Reading a nanobody interface, mutant by mutant

The target is a DUF4442 domain-containing protein from a Gemmatimonadota bacterium, possibly just one domain of it, and the binder is a 121-residue nanobody.

Target sequence: MIPYTGTIRPLVLDWTAGSARVALADRRRVRNHLRSIHAVALTNLGEFASGLALVGGLGPGTQSIVTRLETRYHHKARGRLVAAGSAPVDPVDEECERLARAVIHDEEGRLVAEVVATWRLRPRPEAPA

Starting design: QVQLQESGGGLVQAGGSLRLSCAASGRTDSISLMGWFRQAPGKEREFVAAISWRGGLTNYADSVKGRFTISRDNAKNTVYLQMNSLKPEDTAVYYCAAVDMPAPGLYTIYWGQGTQVTVSS

The two are predicted to dock like this:
Amino acid sequence: MIPYTGTIRPLVLDWTAGSARVALADRRRVRNHLRSIHAVALTNLGEFASGLALVGGLGPGTQSIVTRLETRYHHKARGRLVAAGSAPVDPVDEECERLARAVIHDEEGRLVAEVVATWRLRPRPEAPA
Amino acid sequence: QVQLQESGGGLVQAGGSLRLSCAASGRTDSISLMGWFRQAPGKEREFVAAISWRGGLTNYADSVKGRFTISRDNAKNTVYLQMNSLKPEDTAVYYCAAVDMPAPGLYTIYWGQGTQVTVSS
């Protein structure tokens, strides 16, 4: 028996400022007779995709901490999933919050889940480079 | 706190090869992903390649697939970008990036200073 320990293995498919596409990498996750992917794994995938989209547009040393994750589930998760993360790319001059999103589709294009993440952003304090 | 140092840039003729290195130092235990971006004059910074720290999963921008290879050295906390069949369009400053995830929900990105790659025709 090989238990799931809560870690996903993300595969980054694309990554630009404000956008990322991330697949759920091959991980044996058969947990019931329907072969559904665990709902927590979907939320973790969405956090990661939205986080990459966000940090890809940030300056060095800007801290990004998720303070809220909200997930809406639409269909059972089956097969390979791809999360499309998106985030604003406006400059970060001072501490602020921003929403970032990920939408998760399966290989047949069905919407499996939507994740909205609230990120607190803290630019690096003034420091010599 | 993570510091990144790129090296290996330079001038090369079209069709040639270069190998970029990015050494990570400091608190590197929680790095989850490293990658390369590039910025040509007058253009926005664009993604080139990434490698996950666990599992070694890689991905590339379409414009470099088949020509560039990202890899890592387990012992040196170093990632490499092998650039083959270089084109003048690859001319840019190449930046190493690392995503550090030291605590649940905390993501911090670090950038290197950049290394210039110039491909002459």

Numbering runs sequentially along each chain, with no antibody scheme. The nanobody's CDR3 lies along the target strand containing S64 and V66, pairing backbone to backbone, while its Y107 reaches the target helix bearing E47 and F48. Binder residues L33, F37, F47, V99 and I109 gather around target W15, and CDR2 meets the target strand from L11 to L13. All structures and binding effects here are computed estimates that only experiments could confirm. Mutations are always in the binder, and each mutant is built on and compared with the best design so far.

1. Q: How does V99->G affect predicted affinity? A: It decreases sharply. In CDR3, V99 rests against target W15, and with glycine the complex can no longer be modelled with confidence. Removing the side chain probably takes nonpolar support from beside the tryptophan and may loosen the loop.

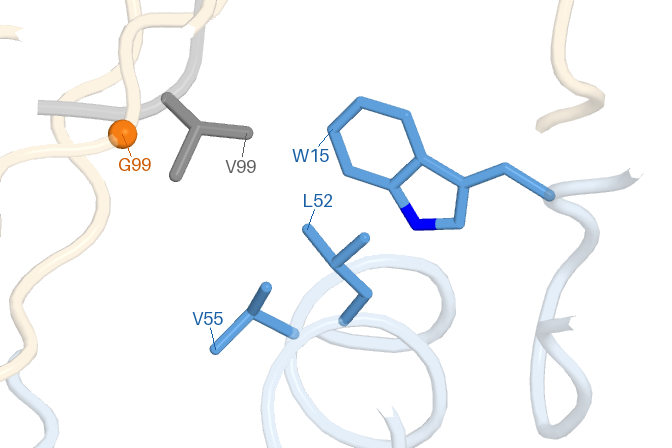
V99->G near target W15, L52 and V55, with the old side chain in gray, the new one in orange and target residues in blue. In every panel, a dashed line is a polar contact in that particular model; the discussion ignores those that don't recur across predictions.

2. Q: Is N59->K expected to enhance or reduce affinity? A: It is expected to reduce it. In CDR2, N59 hydrogen-bonds to the backbone of target V12 and L13. Lysine still touches both residues but loses the bonds, and may bring a poorly satisfied charge to this nonpolar patch.

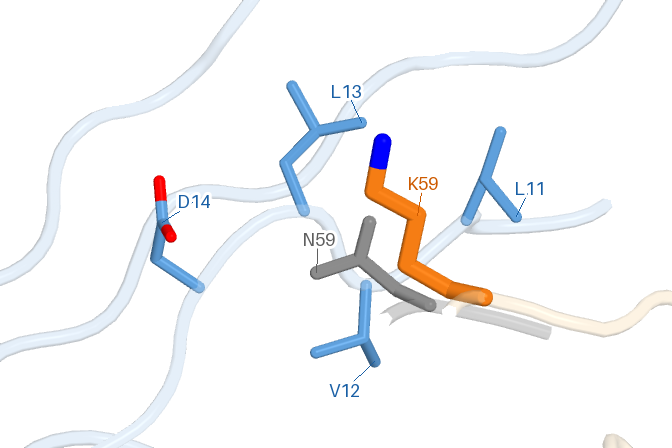
N59->K beside target L11, V12, L13 and D14.

3. Q: Does predicted binding survive L57->P + G105->Q + L106->K + Y107->R intact? A: No, it weakens. P57 in CDR2 keeps its contact with target L11, but the pose shifts and CDR3 loses its backbone bonds to target S64 and V66 and its packing on I65. R107 gains a salt bridge to target E47 and a hydrogen bond to N44, while giving up the tyrosine's contacts with F48, G51 and W119. No single mutation can be blamed.

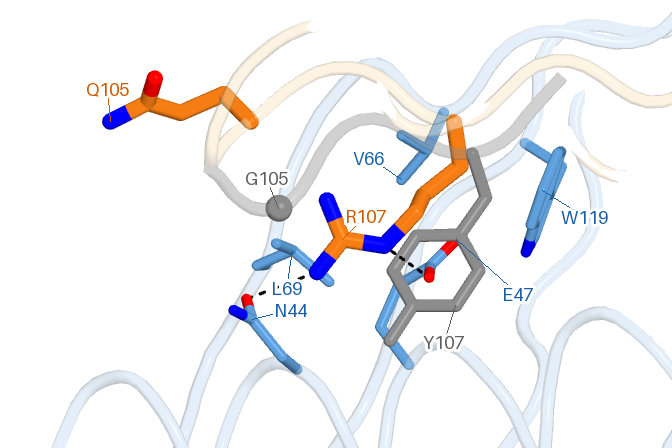
Y107->R and G105->Q near target N44, E47, V66 and W119, with the old binder overlaid on the new pose.

4. Q: What is the computed effect of L57->Y + N59->I + Y107->D + I109->M? A: Affinity decreases. Y57 adds contact with target V12, but I59 lacks asparagine's hydrogen bonds. In a shifted pose, D107 only grazes the target, and M109 keeps target W15 and V55 but loses the backbone bond to G61. Losing the aromatic ring at 107 is a plausible cause, though it is not isolated here.

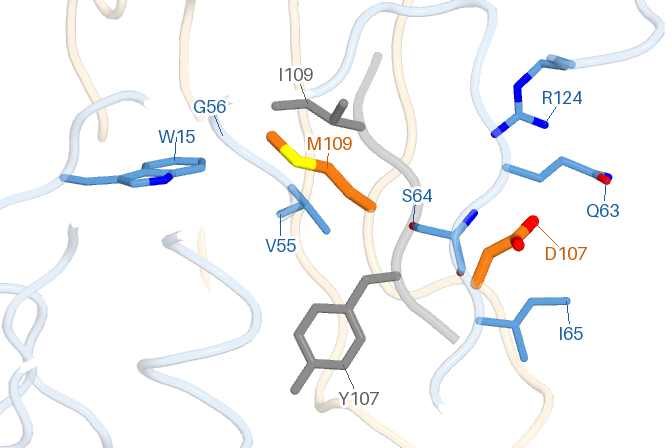
Y107->D and I109->M among target W15, V55, Q63, S64, I65 and R124.

5. Q: Should N59->Y raise or lower predicted affinity? A: It should lower it. Tyrosine trades the bonds to target V12 and L13 for one to the backbone of P10, and lies against L11 and V12. The pose moves, suggesting that the rigid ring is hard to accommodate.

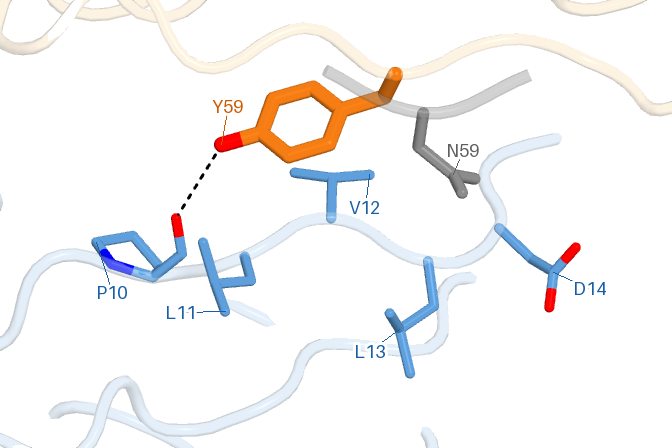
N59->Y along target P10 to D14.

6. Q: Is binding predicted to withstand N59->M? A: Yes, essentially intact. Methionine also gives up the hydrogen bonds, but settles against target L11 and V12. Those bonds thus appear replaceable, perhaps because a flexible, uncharged chain suits this patch better than lysine or tyrosine. With no clear gain, N59 stays.

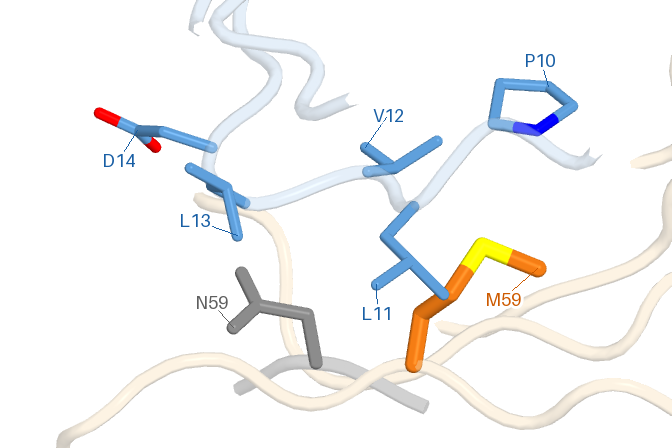
N59->M along target P10 to D14.

7. Q: How does modelled affinity respond to S52->M? A: It increases. S52 in CDR2 has no lasting contact, whereas methionine reaches target P10 and F48, probably covering nonpolar surface that serine cannot. Binder L33 also exchanges target V12 for F48. This mutant becomes the best design so far.

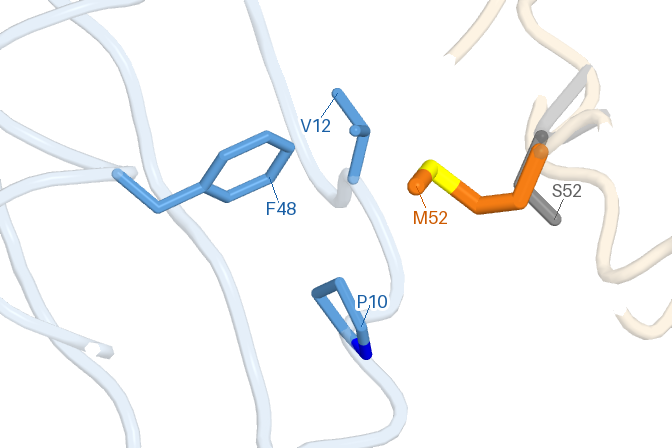
S52->M near target P10, V12 and F48.

8. Q: Is I109->N expected to strengthen or weaken binding? A: It is expected to weaken it greatly. I109 in CDR3 touches target W15 and V55, and its backbone bonds to G61. Asparagine keeps only the V55 contact. A polar amide is probably a poor fit for this hydrophobic site.

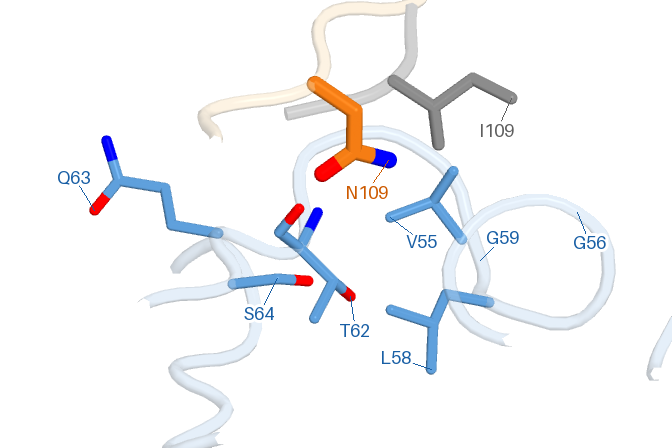
I109->N near target V55, G56, L58 and T62.

9. Q: Does predicted binding hold up after P104->G? A: No, it weakens sharply. P104 in CDR3 has no stable target contact and glycine merely brushes target I65, so contacts do not explain the loss. Proline may hold the loop in shape for the strand pairing that follows it.

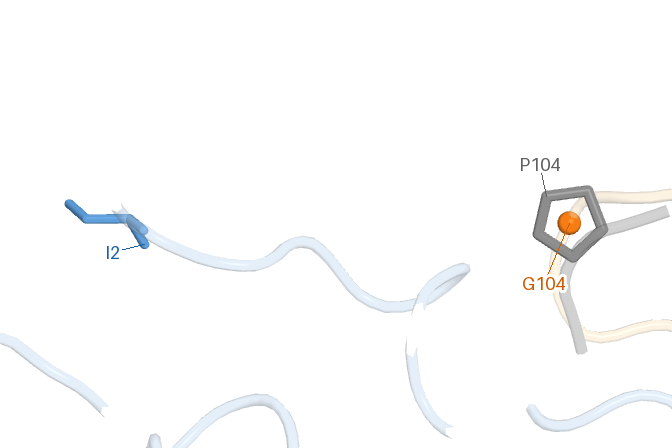
P104->G with target I2.

10. Q: What does R54->Y do to computed affinity? A: Nothing discernible. This CDR2 arginine skims target M1 and I2, and tyrosine skims only M1. The position seems too peripheral for the swap to matter, and R54 stays.

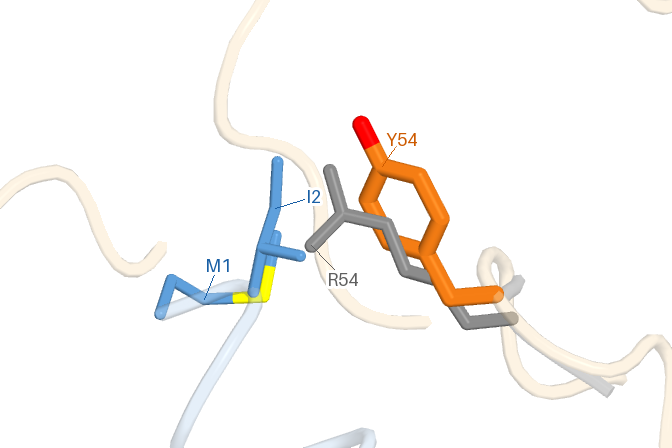
R54->Y near target M1 and I2.

11. Q: Is V99->T predicted to enhance or reduce affinity? A: To reduce it, by a lot. Threonine has nearly valine's shape, yet makes only glancing contact with target W15 and L52. Together with the glycine mutant, this suggests that position 99 needs both bulk and nonpolar character.

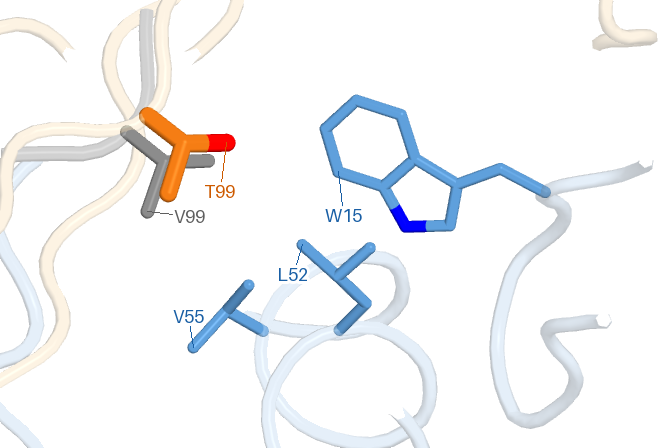
V99->T near target W15, L52 and V55.

12. Q: Does modelled binding come through Y107->S intact? A: No, it is much weaker. Serine still hydrogen-bonds to target E47 and touches W119, but loses F48 and G51. The pose shifts, and the backbone at 107 pairs with target V66 instead of S64. As the arginine mutant also suggests, a polar link to E47 seems no substitute for the ring.

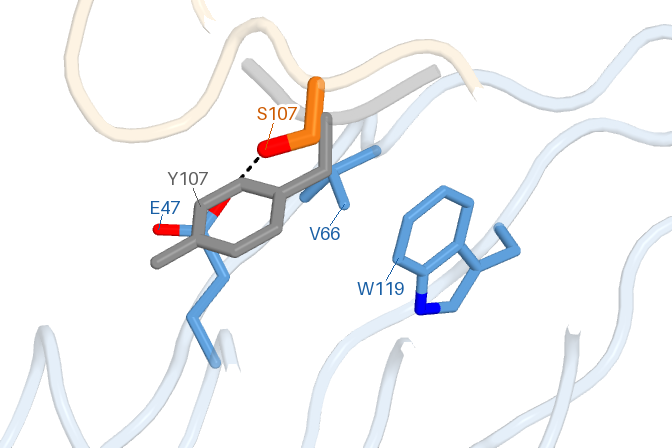
Y107->S near target E47, V66 and W119, with the old binder overlaid on the new pose.

13. Q: What is the predicted effect of L33->F? A: Affinity decreases. In CDR1, phenylalanine keeps leucine's contacts with target W15, F48 and L52 and adds V12, but binder M52 loses target F48. The larger ring may crowd its neighbour, so an extra contact need not help.

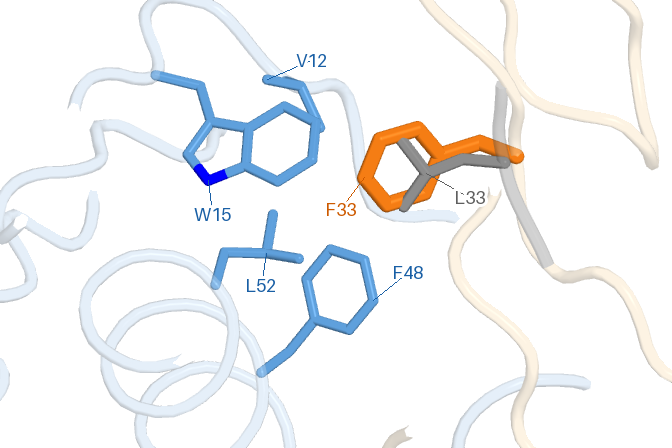
L33->F among target V12, W15, F48 and L52.

14. Q: Is T108->I expected to raise or lower affinity? A: It is expected to raise it. Isoleucine keeps this CDR3 position on target G61 and extends to Q63, while binder W111 regains a hydrogen bond to the backbone of target L58. It probably preserves threonine's strand-friendly branching while burying more surface. The best design so far now carries M52 and I108.

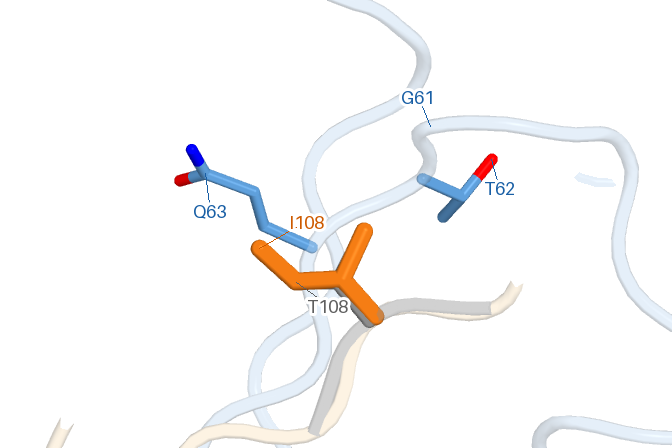
T108->I beside target G61, T62 and Q63.

15. Q: Does predicted binding survive S30->G? A: Yes, about unchanged. Neither residue at this CDR1 position makes sustained contact. Binder I109 and W111 lose some contacts around target L58 and P60, with no clear consequence. S30 stays.

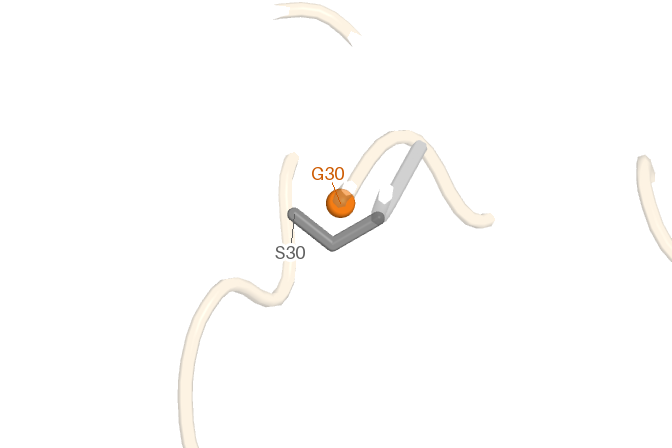
S30->G, with no target residue near enough to draw.

16. Q: How does L57->G + T58->S + I109->P + Y110->W affect computed affinity? A: It increases. In CDR2, G57 gives up leucine's contact with target R9, and S58, like threonine, only grazes L11. In CDR3, P109 loses target W15 and L58 but keeps V55 and the backbone bond to G61, which asparagine loses. W110 spreads beyond tyrosine's contact with target G61 to P60 and R124. The broader ring may help, but no mutation can be credited alone. All four join the best design so far.

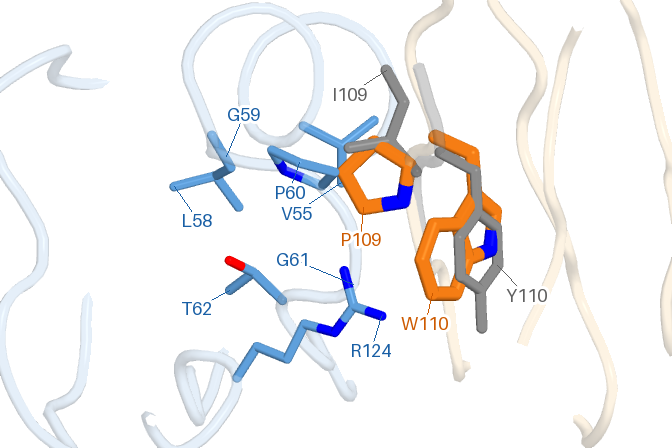
I109->P and Y110->W near target V55, P60, G61 and R124.

17. Q: Is G55->E expected to enhance or reduce affinity? A: Neither. This CDR2 glycine has no persistent contact, and glutamate only brushes target I8 and R9. No salt bridge forms despite the opposite charges, and G55 stays.

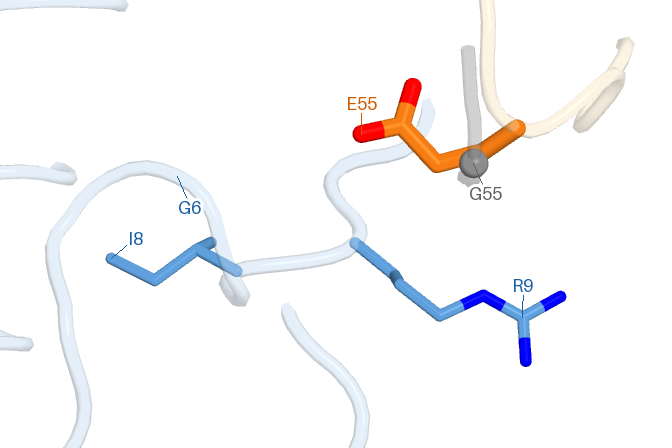
G55->E near target G6, I8 and R9.

18. Q: Is binding predicted to tolerate G56->W? A: Yes, with little change. Glycine in CDR2 is only just in reach of target R9 and P10, while tryptophan lies against R9. Packing on a flexible arginine at the rim may be worth little, and G56 stays.

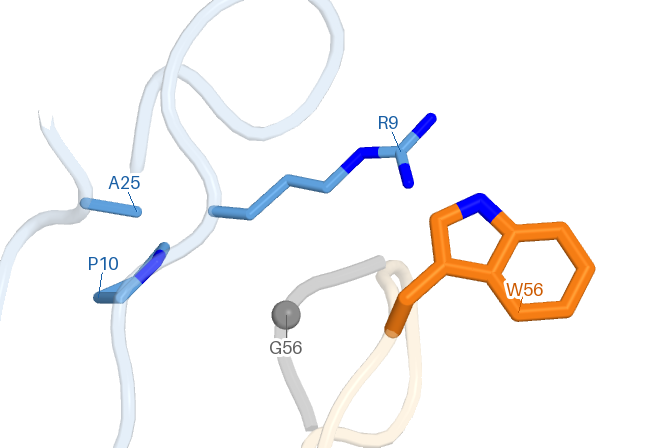
G56->W near target R9, P10 and A25.

The best design overall is mutant 16, carrying S52->M + L57->G + T58->S + T108->I + I109->P + Y110->W. Its interface is modelled with confidence, and it is predicted to bind far better than the starting design.

Final design: QVQLQESGGGLVQAGGSLRLSCAASGRTDSISLMGWFRQAPGKEREFVAAIMWRGGGSNYADSVKGRFTISRDNAKNTVYLQMNSLKPEDTAVYYCAAVDMPAPGLYIPWWGQGTQVTVSS

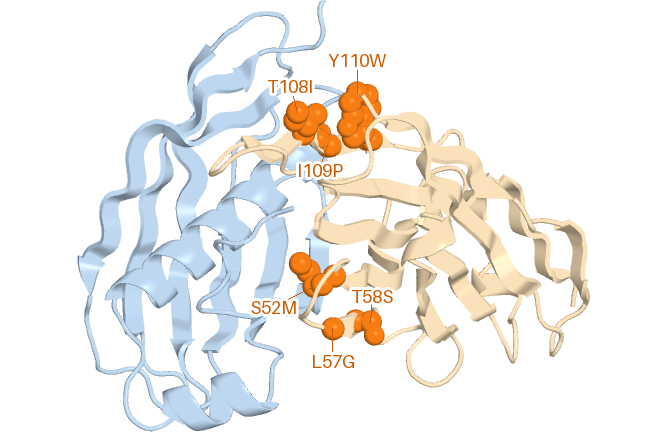
The whole final complex, with the target pale blue, the binder pale orange and side chains that differ from the start as orange spheres.

For this target, the predictions favor nonpolar side chains around its W15 and F48, with valine at binder position 99, leucine at 33 and methionine at 52. They favor a CDR3 whose backbone bonds to target G61, S64 and V66, with proline at 104 and tyrosine at 107 against target E47, F48 and W119. Isoleucine suits 108, and 109 does best with a nonpolar residue on target V55. W110 over target P60 and R124 is supported only as part of a group. Position 59 accepts asparagine or methionine, while the changes tried at 30, 54, 55 and 56 matter little. The predictions argue against glycine at 99 or 104, polar replacements at 99 or 109, losing the ring at 107, phenylalanine at 33, and lysine or tyrosine at 59.